Designing a nanobody against an Abi family protein

The target is an Abi family protein from Actinomycetes.

Target sequence: MSSCTPLEVLLRTRFAYAYGRHVGVTGMFARGEGFTQSPHPGAKRVEEHALSNLDRSKEAFVAHYRDEIKQGHTCKPEAYDRMPIWVAVEAFSFGSLSRLIEASSDSGVLDDIAESMNTSRKLLPGQVKSFVYLRNRIAHCAQLWNHRVRDVPGLQPKATRKIKQKYRNFSDHSNYKILVALDDVATRSRISIGWLSETIEPVLDKHRLLARGIAEPARYGELSPD

Starting nanobody, numbered sequentially along the chain: EVQLVESGGGLVQPGGSLRLSCAASDYSISFPVMGWYRQAPGKGREFVAAIFRGGGTFYADSVKGRFTISRDNSKNTVYLQMNSLRAEDTAVYYCAAFSRSRGVFLYWGQGTQVTVSS

Folding the sequences together gives this model.
């Protein structure tokens, strides 16, 4: 969806700025500073997802930093010690960024991001995770229709009342709920206004079965051609 | 096709000041972040200062309080005011600008020499 790309850019920028302010400008992200790790044995450290993105990147701006270290003995975190966070975030997948945002609740970084976007620190990590899910389904040309979403976003109270007055009925585990969350965050961040009502709803109005499959997937599971 | 042109380098005594400027050649490109890096002989490029389009600034610890970064968004120009210069500040200073307009690119200037010598 067109709003997903501008929001992804904003989230990268806001994370980079907040992380630089609260933790550090260069290198600390590669060493896990400012991130809350999973307590589960064997769990991957959250920064490892982002480091994998950097290690595998073919972008010249990443290779610059890797090649500076390669002539010595490579240690992956050390390769990025001089890399500013705002350069690094451009090489992170959206999924890796989502994990880093979620892990930033104890450092002041999440608070800073949410405040700058006029949104809830409590809801934002789950919302971002849902945006990653939606983007990945679109990018893989995956079916949005009649698909039950497992990890649904929360919505702010004002958005909930606006939903009853403005948006179609939808189930709690629908892709449509993700679209509502996206529209709310985009509006609060001043990226767009009325995106869902002006861009998406006209398409859904023309395709009633598609619209119901996106908004009420569990209702059509018994009749689905899948 | 985007060129960053630095100016303002030179020779200065310890305690002196210099002002570096860097202008981007293409006014149609938006740069979310512009900044300065430096490279002393035998060392890698290190971060010096950066400024976001909205005015937020960051400084390396070694220059905080002595250097001030600013930008003029209408001219795609970034400035570095360097005060209380020390011998350790001697380096080639590179302008850097980050753009998303035609994909993700980090543009570098050619560098300007700053020498602090008594």
């Amino acid at each position: 969806m067109s709003s997903c790309t501008p929001l992804e850019v904003l989230l990268r920028t806001r994370f980079a700025y907040a992380y630089g302010r609260h933790v550090g400008v260069t290198g600390m992200f590669a060493r896990g500073e400012g991130f809350t790790q999973s307590p589960h044995p064997g769990a991957k450290r959250v920064e490892e997802h982002a480091l994998s993105n950097l290690d595998r990147s073919k972008e010249a701006f990443v290779a610059h930093y890797r090649d500076e270290i390669k002539q010595g003995h490579t240690c992956k975190p050390e390769a990025y010690d001089r890399m500013p966070i705002w350069v690094a975030v451009e090489a992170f997948s959206f999924g890796s960024l989502s994990r880093l945002i979620e892990a930033s609740s104890d450092s002041g970084v999440l608070d800073d991001i949410a405040e700058s976007m006029n949104t809830s620190r409590k809801l934002l990590p789950g919302q971002v995770k849902s945006f990653v899910y939606l983007r990945n389904r679109i990018a893989h040309c995956a079916q949005l229709w009649n698909h039950r979403v497992r990890d649904v976003p929360g919505l702010q109270p004002k958005a909930t009342r606006k939903i009853k007055q403005k948006y179609r009925n939808f189930s709690d585990h629908s892709n449509y709920k993700i679209l509502v969350a996206l529209d709310d965050v985009a509006t609060r961040s001043r990226i767009s206004i009325g995106w869902l009502s002006e861009t998406i709803e006209p398409v859904l109005d023309k395709h009633r079965l598609l619209a119901r499959g996106i908004a009420e997937p569990a209702r059509y599971g018994e009749l689905s051609p899948d | 096709e985007v060129q960053l042109v630095e100016s303002g380098g030179g020779l200065v005594q310890p305690g002196g000041s210099l002002r570096l400027s860097c202008a981007a050649s293409d006014y149609s490109i938006s740069f979310p972040v512009m900044g300065w890096y430096r490279q002393a002989p035998g060392k890698g490029r290190e971060f010096v200062a950066a400024i976001f389009r909205g005015g937020g600034t960051f400084y390396a610890d070694s220059v905080k309080g002595r250097f001030t970064i600013s930008r003029d968004n209408s001219k795609n120009t970034v400035y570095l005011q360097m005060n209380s210069l020390r011998a350790e500040d001697t380096a080639v200073y590179y302008c850097a600008a980050f753009s998303r307009s035609r994909g993700v690119f980090l543009y570098w200037g050619q560098g300007t020499q700053v020498t602090v010598s008594s």

All structures and shifts in binding described here are a computer model's predictions, not experimental observations.

1. Problem: Binder V33, in CDR1, rests against target W86. Binder R100, in CDR3, touches target V9 and forms a salt bridge with target E90, while lying near the like charge of target R12. What happens with V33->Y and R100->Y together? Solution: Predicted binding is greatly reduced, and the starting design is kept. The candidate has no reliable placement on the target. Either ring could be a poor fit, but the effects of the two changes cannot be separated.

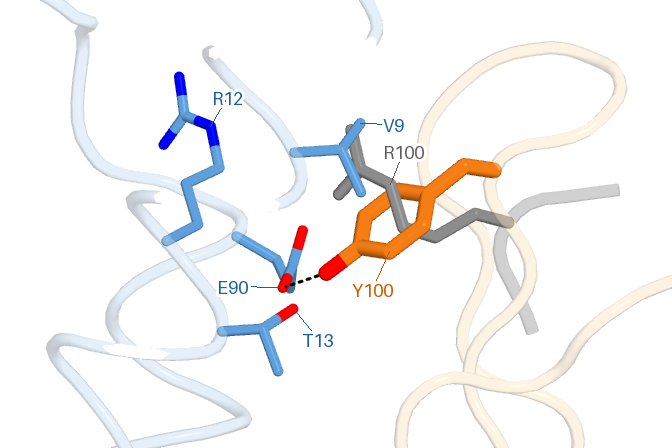
R100->Y is shown with target V9, R12, T13 and E90, with the old side chain in gray, the new one in orange and target residues in blue. Only one of the repeated predictions is pictured each time, with dashes for its possible hydrogen bonds; some don't hold up in repeat predictions, and the text doesn't count them.

2. Problem: Binder L106, in CDR3, lies against target F61. How does L106->E fare? Solution: The modelled interface deteriorates sharply, and the change is dropped. No dependable bound structure emerges. In this version of the loop, a carboxylate may lose a nonpolar contact without finding a polar partner to compensate.

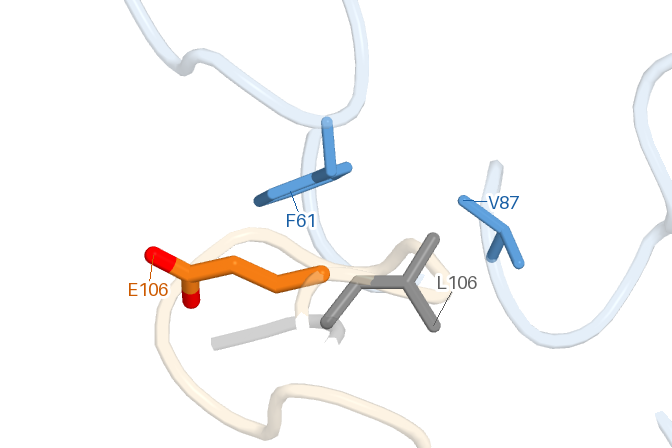
L106->E is laid onto the earlier design's pose, beside target F61 and V87.

3. Problem: Binder G56, in CDR2, only grazes target Y17. What does G56->V do? Solution: Predicted affinity is far lower, so glycine stays. The binder's position becomes uncertain. A branched side chain may crowd the site, or the loop may need a backbone shape that glycine adopts more easily.

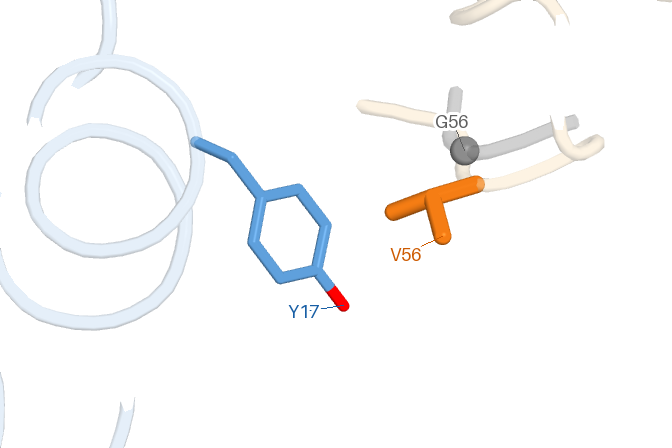
G56->V is shown next to target Y17.

4. Problem: The same glycine, at the edge of target Y17, now receives a small polar side chain. What follows from G56->S? Solution: This change is predicted to diminish binding greatly and is discarded. Again there is no trustworthy complex. Since serine and valine both do badly, the position probably depends on glycine's tiny size or backbone freedom.

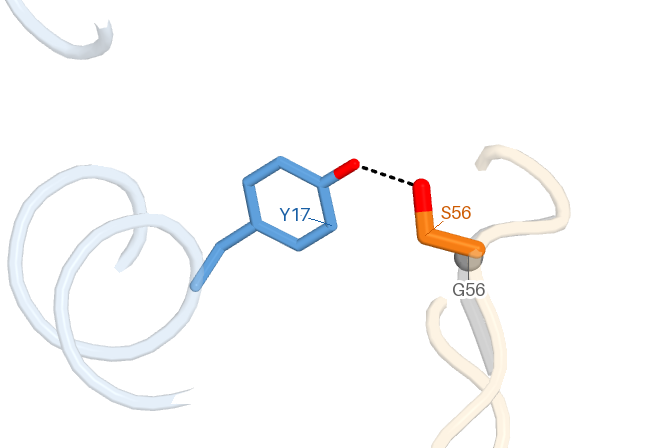
G56->S is shown next to target Y17.

5. Problem: Binder V33 sits against the indole ring of target W86. What is the effect of V33->D? Solution: Predicted binding is reduced, and valine is retained. The new contacts cannot be assigned with confidence. A likely cost is stripping water from a charged group to set it against a largely nonpolar ring.

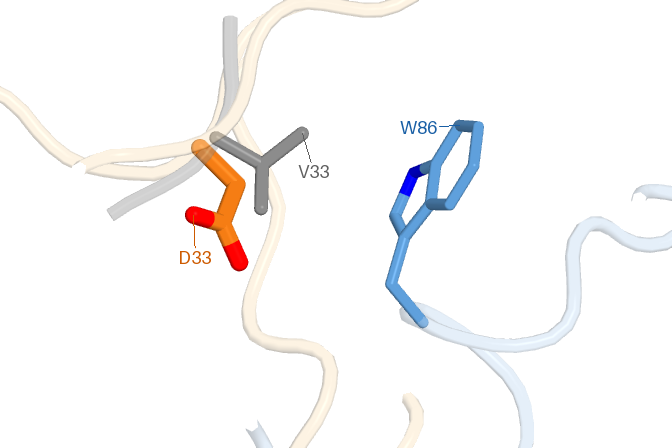
V33->D is overlaid on the earlier design's pose, near target W86.

6. Problem: Binder R100 touches target V9 and pairs with target E90, close to target R12. How does R100->T compare? Solution: The modelled interface improves, making this the best design so far. T100 still lies against target E90, although the salt bridge and the V9 contact are gone. Relief from repulsion by target R12 plausibly outweighs those losses: a salt bridge has to be judged together with the charges around it.

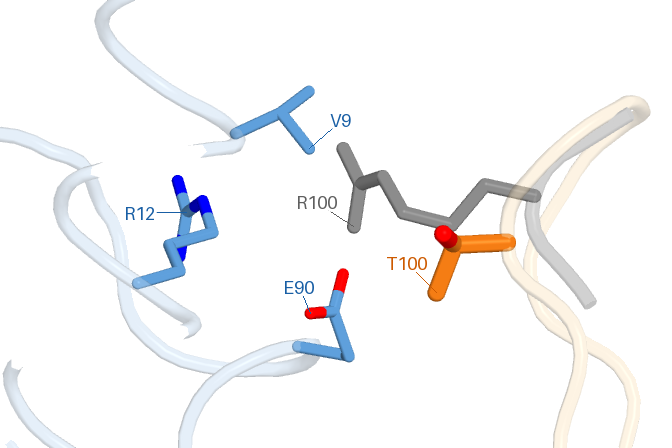
R100->T is shown among target V9, R12 and E90.

7. Problem: With T100 carried forward, binder L106 only brushes target F61 and Y65. What does L106->E do in this setting? Solution: Predicted affinity is much lower than for the best design so far, which stands. The candidate cannot be placed reliably. Removing the positive charge at binder position 100 is evidently not enough to accommodate this glutamate.

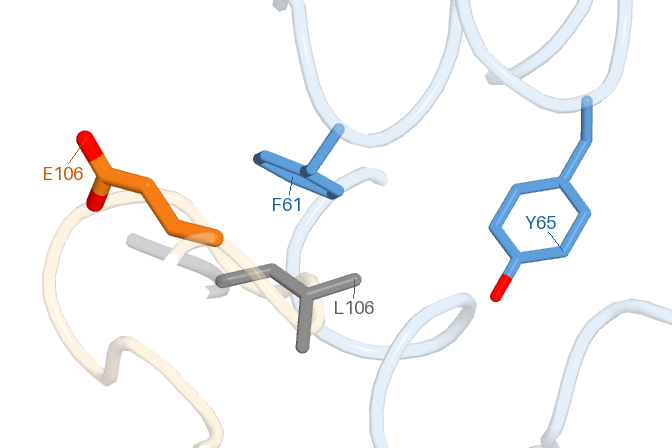
L106->E is laid onto the earlier design's pose, beside target F61 and Y65.

8. Problem: Binder F52, in CDR2, nestles against target Y17 and W86, while binder L106 lightly touches target F61 and Y65. What comes of F52->W with L106->A? Solution: The pair is predicted to diminish binding severely, and neither change is kept. The bound arrangement is unresolved. The larger ring may crowd its aromatic neighbours, or alanine may support CDR3 less well, but this candidate cannot tell us which matters.

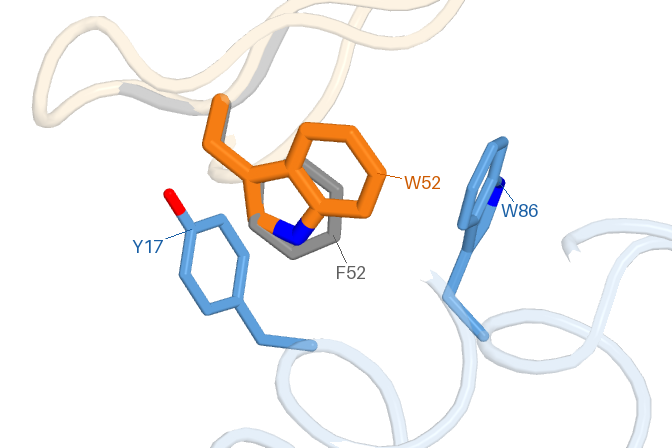
F52->W is overlaid on the earlier design's pose, with target Y17 and W86.

9. Problem: F52->Y adds just a hydroxyl to the binder ring that meets target Y17 and W86. What is the result? Solution: The modelled interface deteriorates badly, so phenylalanine remains. No convincing placement is found. The aromatic patch may offer neither room nor a hydrogen-bond partner for the hydroxyl.

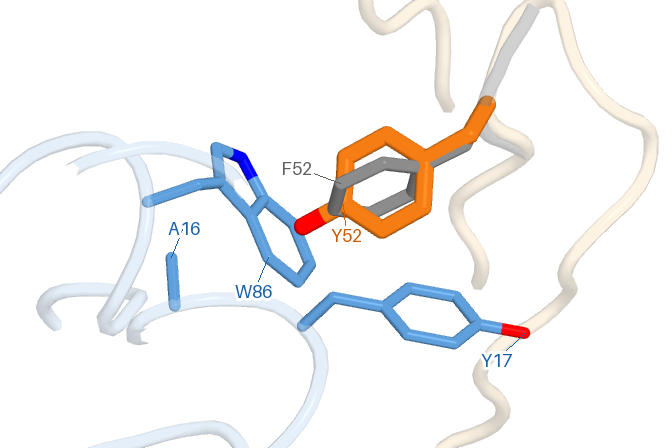
F52->Y is laid onto the earlier design's pose, near target A16, Y17 and W86.

10. Problem: Binder V104, in CDR3, contacts target F61 and E90. How does V104->P affect the design? Solution: Predicted affinity is lower, and valine stays. P104 still meets target E90 but no longer rests on target F61. The lost nonpolar contact is a likely cause, perhaps along with the restriction proline places on the backbone.

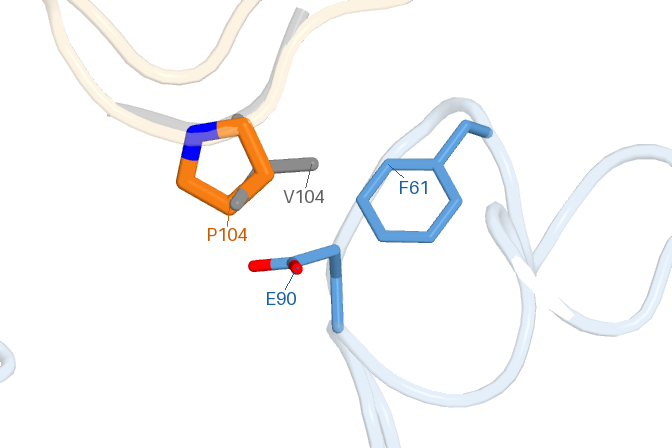
V104->P is shown with target F61 and E90.

11. Problem: Binder F98, in CDR3, fits against target W86, V87 and E90. What happens with F98->W? Solution: Predicted binding is strongly reduced, and the change is set aside. There is no dependable structure to inspect. Tryptophan is still aromatic, so its greater size or different shape is the probable difficulty.

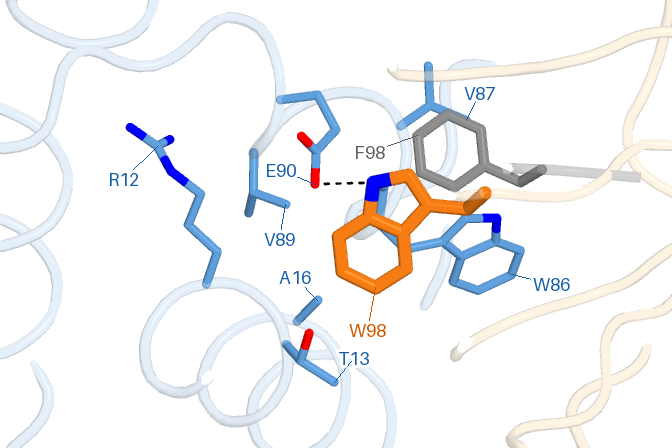
F98->W is shown amid target residues including W86, V87, V89 and E90.

12. Problem: F98->D puts a short acidic side chain at the same binder position, facing target W86, V87 and E90. How does it fare? Solution: Predicted affinity is far lower, leaving F98 in place. The binder's orientation is unclear, but aspartate gives up the ring's broad surface and may be repelled by target E90. Taken with candidate 11, this suggests that both size and nonpolar character matter here.

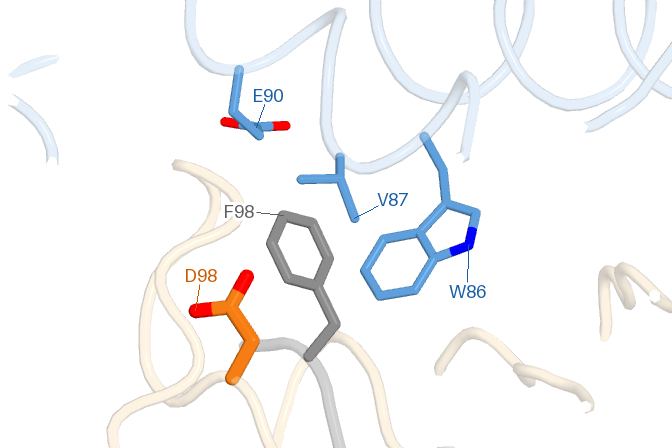
F98->D is shown with target W86, V87 and E90.

13. Problem: Binder L106 makes only glancing contact with target F61 and Y65. What does L106->K bring? Solution: The change is predicted to boost binding and joins T100 in the best design so far. K106 forms a salt bridge with target E59, and the binder shifts on the target. Binder P32 now meets target T13, while framework residue Y37 of the binder touches target F61 and hydrogen-bonds to target W86. In exchange, binder F47, T100 and V104 lose contact with target T26, E90 and F61, respectively. Trading a marginal contact for a charge pair probably helps, though the rearrangement may contribute too.

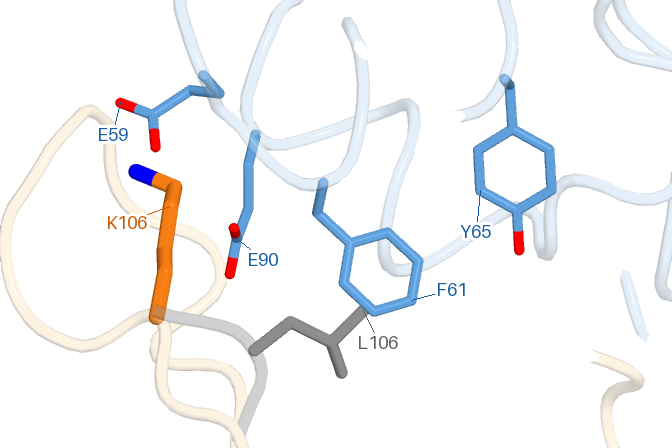
L106->K is shown with target E59, F61, Y65 and E90.

14. Problem: Binder F105, in CDR3, has no lasting contact with the target, and its neighbour K106 pairs with target E59. What is the effect of F105->R with K106->E? Solution: Predicted binding is improved, and both changes enter the best design so far. E106 lies against target Y65 and hydrogen-bonds to it, while R105 finds no regular partner on the target. The binder shifts again. Its Y37 leaves target F61 and W86 to hydrogen-bond with target Y65, its T100 and V104 regain target E90 and F61, and its P32 parts from target T13. This sequence differs from candidate 7 only by F105->R, so that change is what makes E106 workable. Arginine may act indirectly, by altering the loop's shape or balancing its charge, although the contacts do not reveal how.

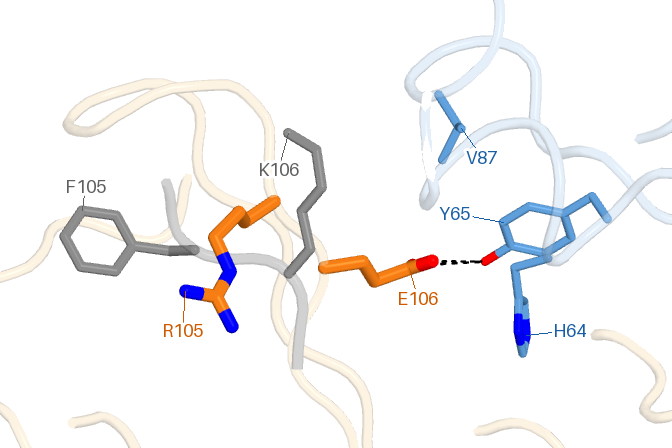
K106->E and F105->R are shown near target H64, Y65 and V87, with the old binder laid onto the new pose.

15. Problem: Binder P32, in CDR1, now makes no consistent contact with the target. What follows from P32->L? Solution: The modelled interface deteriorates greatly, and proline is kept. L32 does not engage the target either, yet contacts change elsewhere. Binder Y37 loses its hydrogen bond to target Y65, binder F98 leaves target E90, and binder W108 leaves target H64, while binder V104 gains target V87. Proline's rigidity probably holds CDR1 in a shape that supports the wider interface.

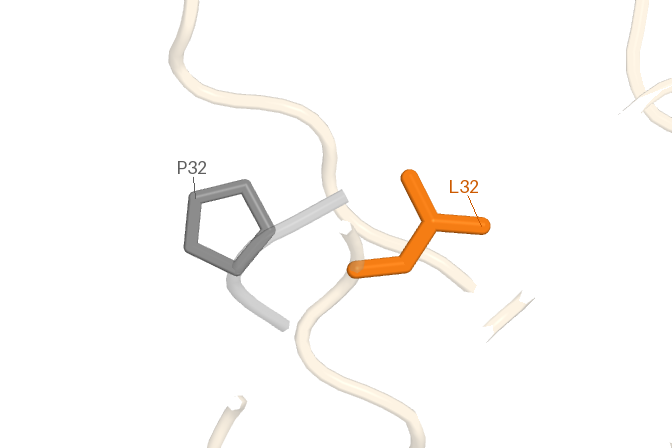
P32->L is shown with no target residue close enough to draw.

16. Problem: Binder R53, in CDR2, has no stable partner on the target. What does R53->L do? Solution: Predicted binding is essentially unchanged, and the best design so far keeps arginine. L53 also forms no persistent contact, which suggests that this side chain contributes little to the interface.

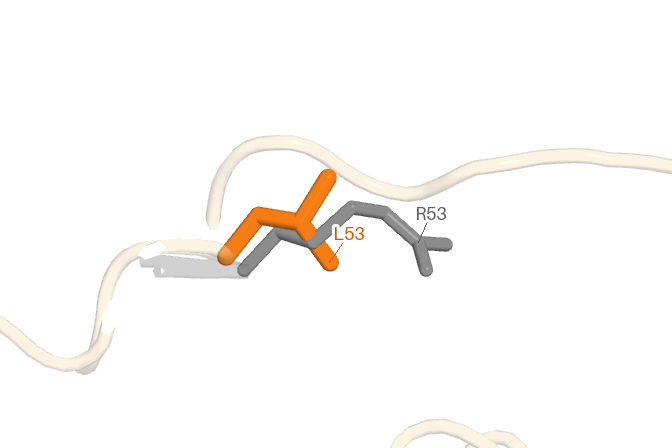
R53->L is shown with no target residue near enough to include.

17. Problem: Binder F58, in CDR2, lies across target Y17, G20, R21 and V25. How does F58->Y compare? Solution: Predicted affinity is much lower, and phenylalanine is retained. The candidate has no well-defined bound position. Target G20 lacks a side chain and probably lets the ring sit close to the helix, where an added hydroxyl could clash or be buried without a partner.

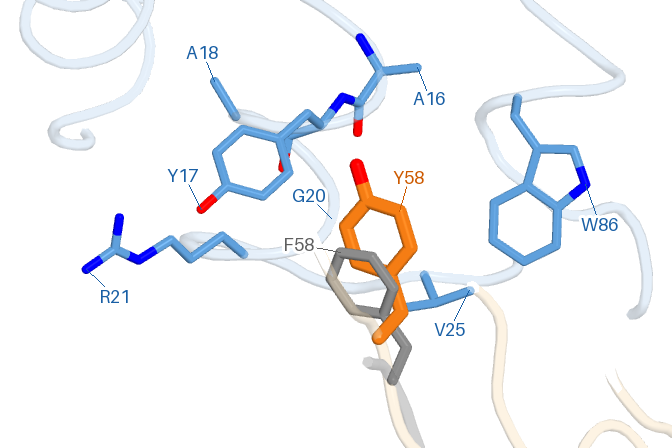
F58->Y is shown amid target residues including Y17, G20, R21 and V25.

The best design overall is candidate 14, which carries R100->T, F105->R and L106->E relative to the start. Its predicted binding is greatly improved over the starting design, and its interface is modelled with confidence.

Final nanobody: EVQLVESGGGLVQPGGSLRLSCAASDYSISFPVMGWYRQAPGKGREFVAAIFRGGGTFYADSVKGRFTISRDNSKNTVYLQMNSLRAEDTAVYYCAAFSTSRGVREYWGQGTQVTVSS

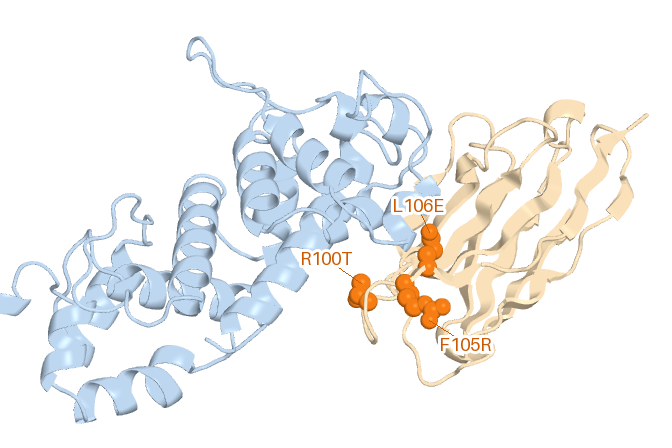
The whole final complex is shown with the target in pale blue, the binder in pale orange and the side chains that differ from the start as orange spheres.

The predictions favor a binder that surrounds target W86 with closely fitted nonpolar side chains, here V33, F47, A50, F52 and F98. Binder F52 and F58 extend this surface to target Y17, and binder F47 and F58 reach the target loop at V25. Phenylalanine is preferred at binder positions 52, 58 and 98. The changes to avoid are an added hydroxyl at 52 or 58, a larger ring at 98, and aspartate at 33 or 98.

Near target E90 and R12, the predictions favor small, neutral threonine over arginine at binder position 100, with valine at 104 to reach target F61. Binder position 106 does best with a side chain that finds a polar partner: lysine for target E59, or glutamate for target Y65. Glutamate is favored alongside binder R105 and disfavored alongside F105, so these two positions are best chosen together.

The binder's framework also takes part, although no candidate changes it: Y37 meets target Y65 and P84, R45 makes a backbone hydrogen bond with target R82, and R45 and W108 rest on target H64. Finally, the predictions favor keeping binder P32 and G56, which have little contact with the target but probably shape the loops that carry the interface.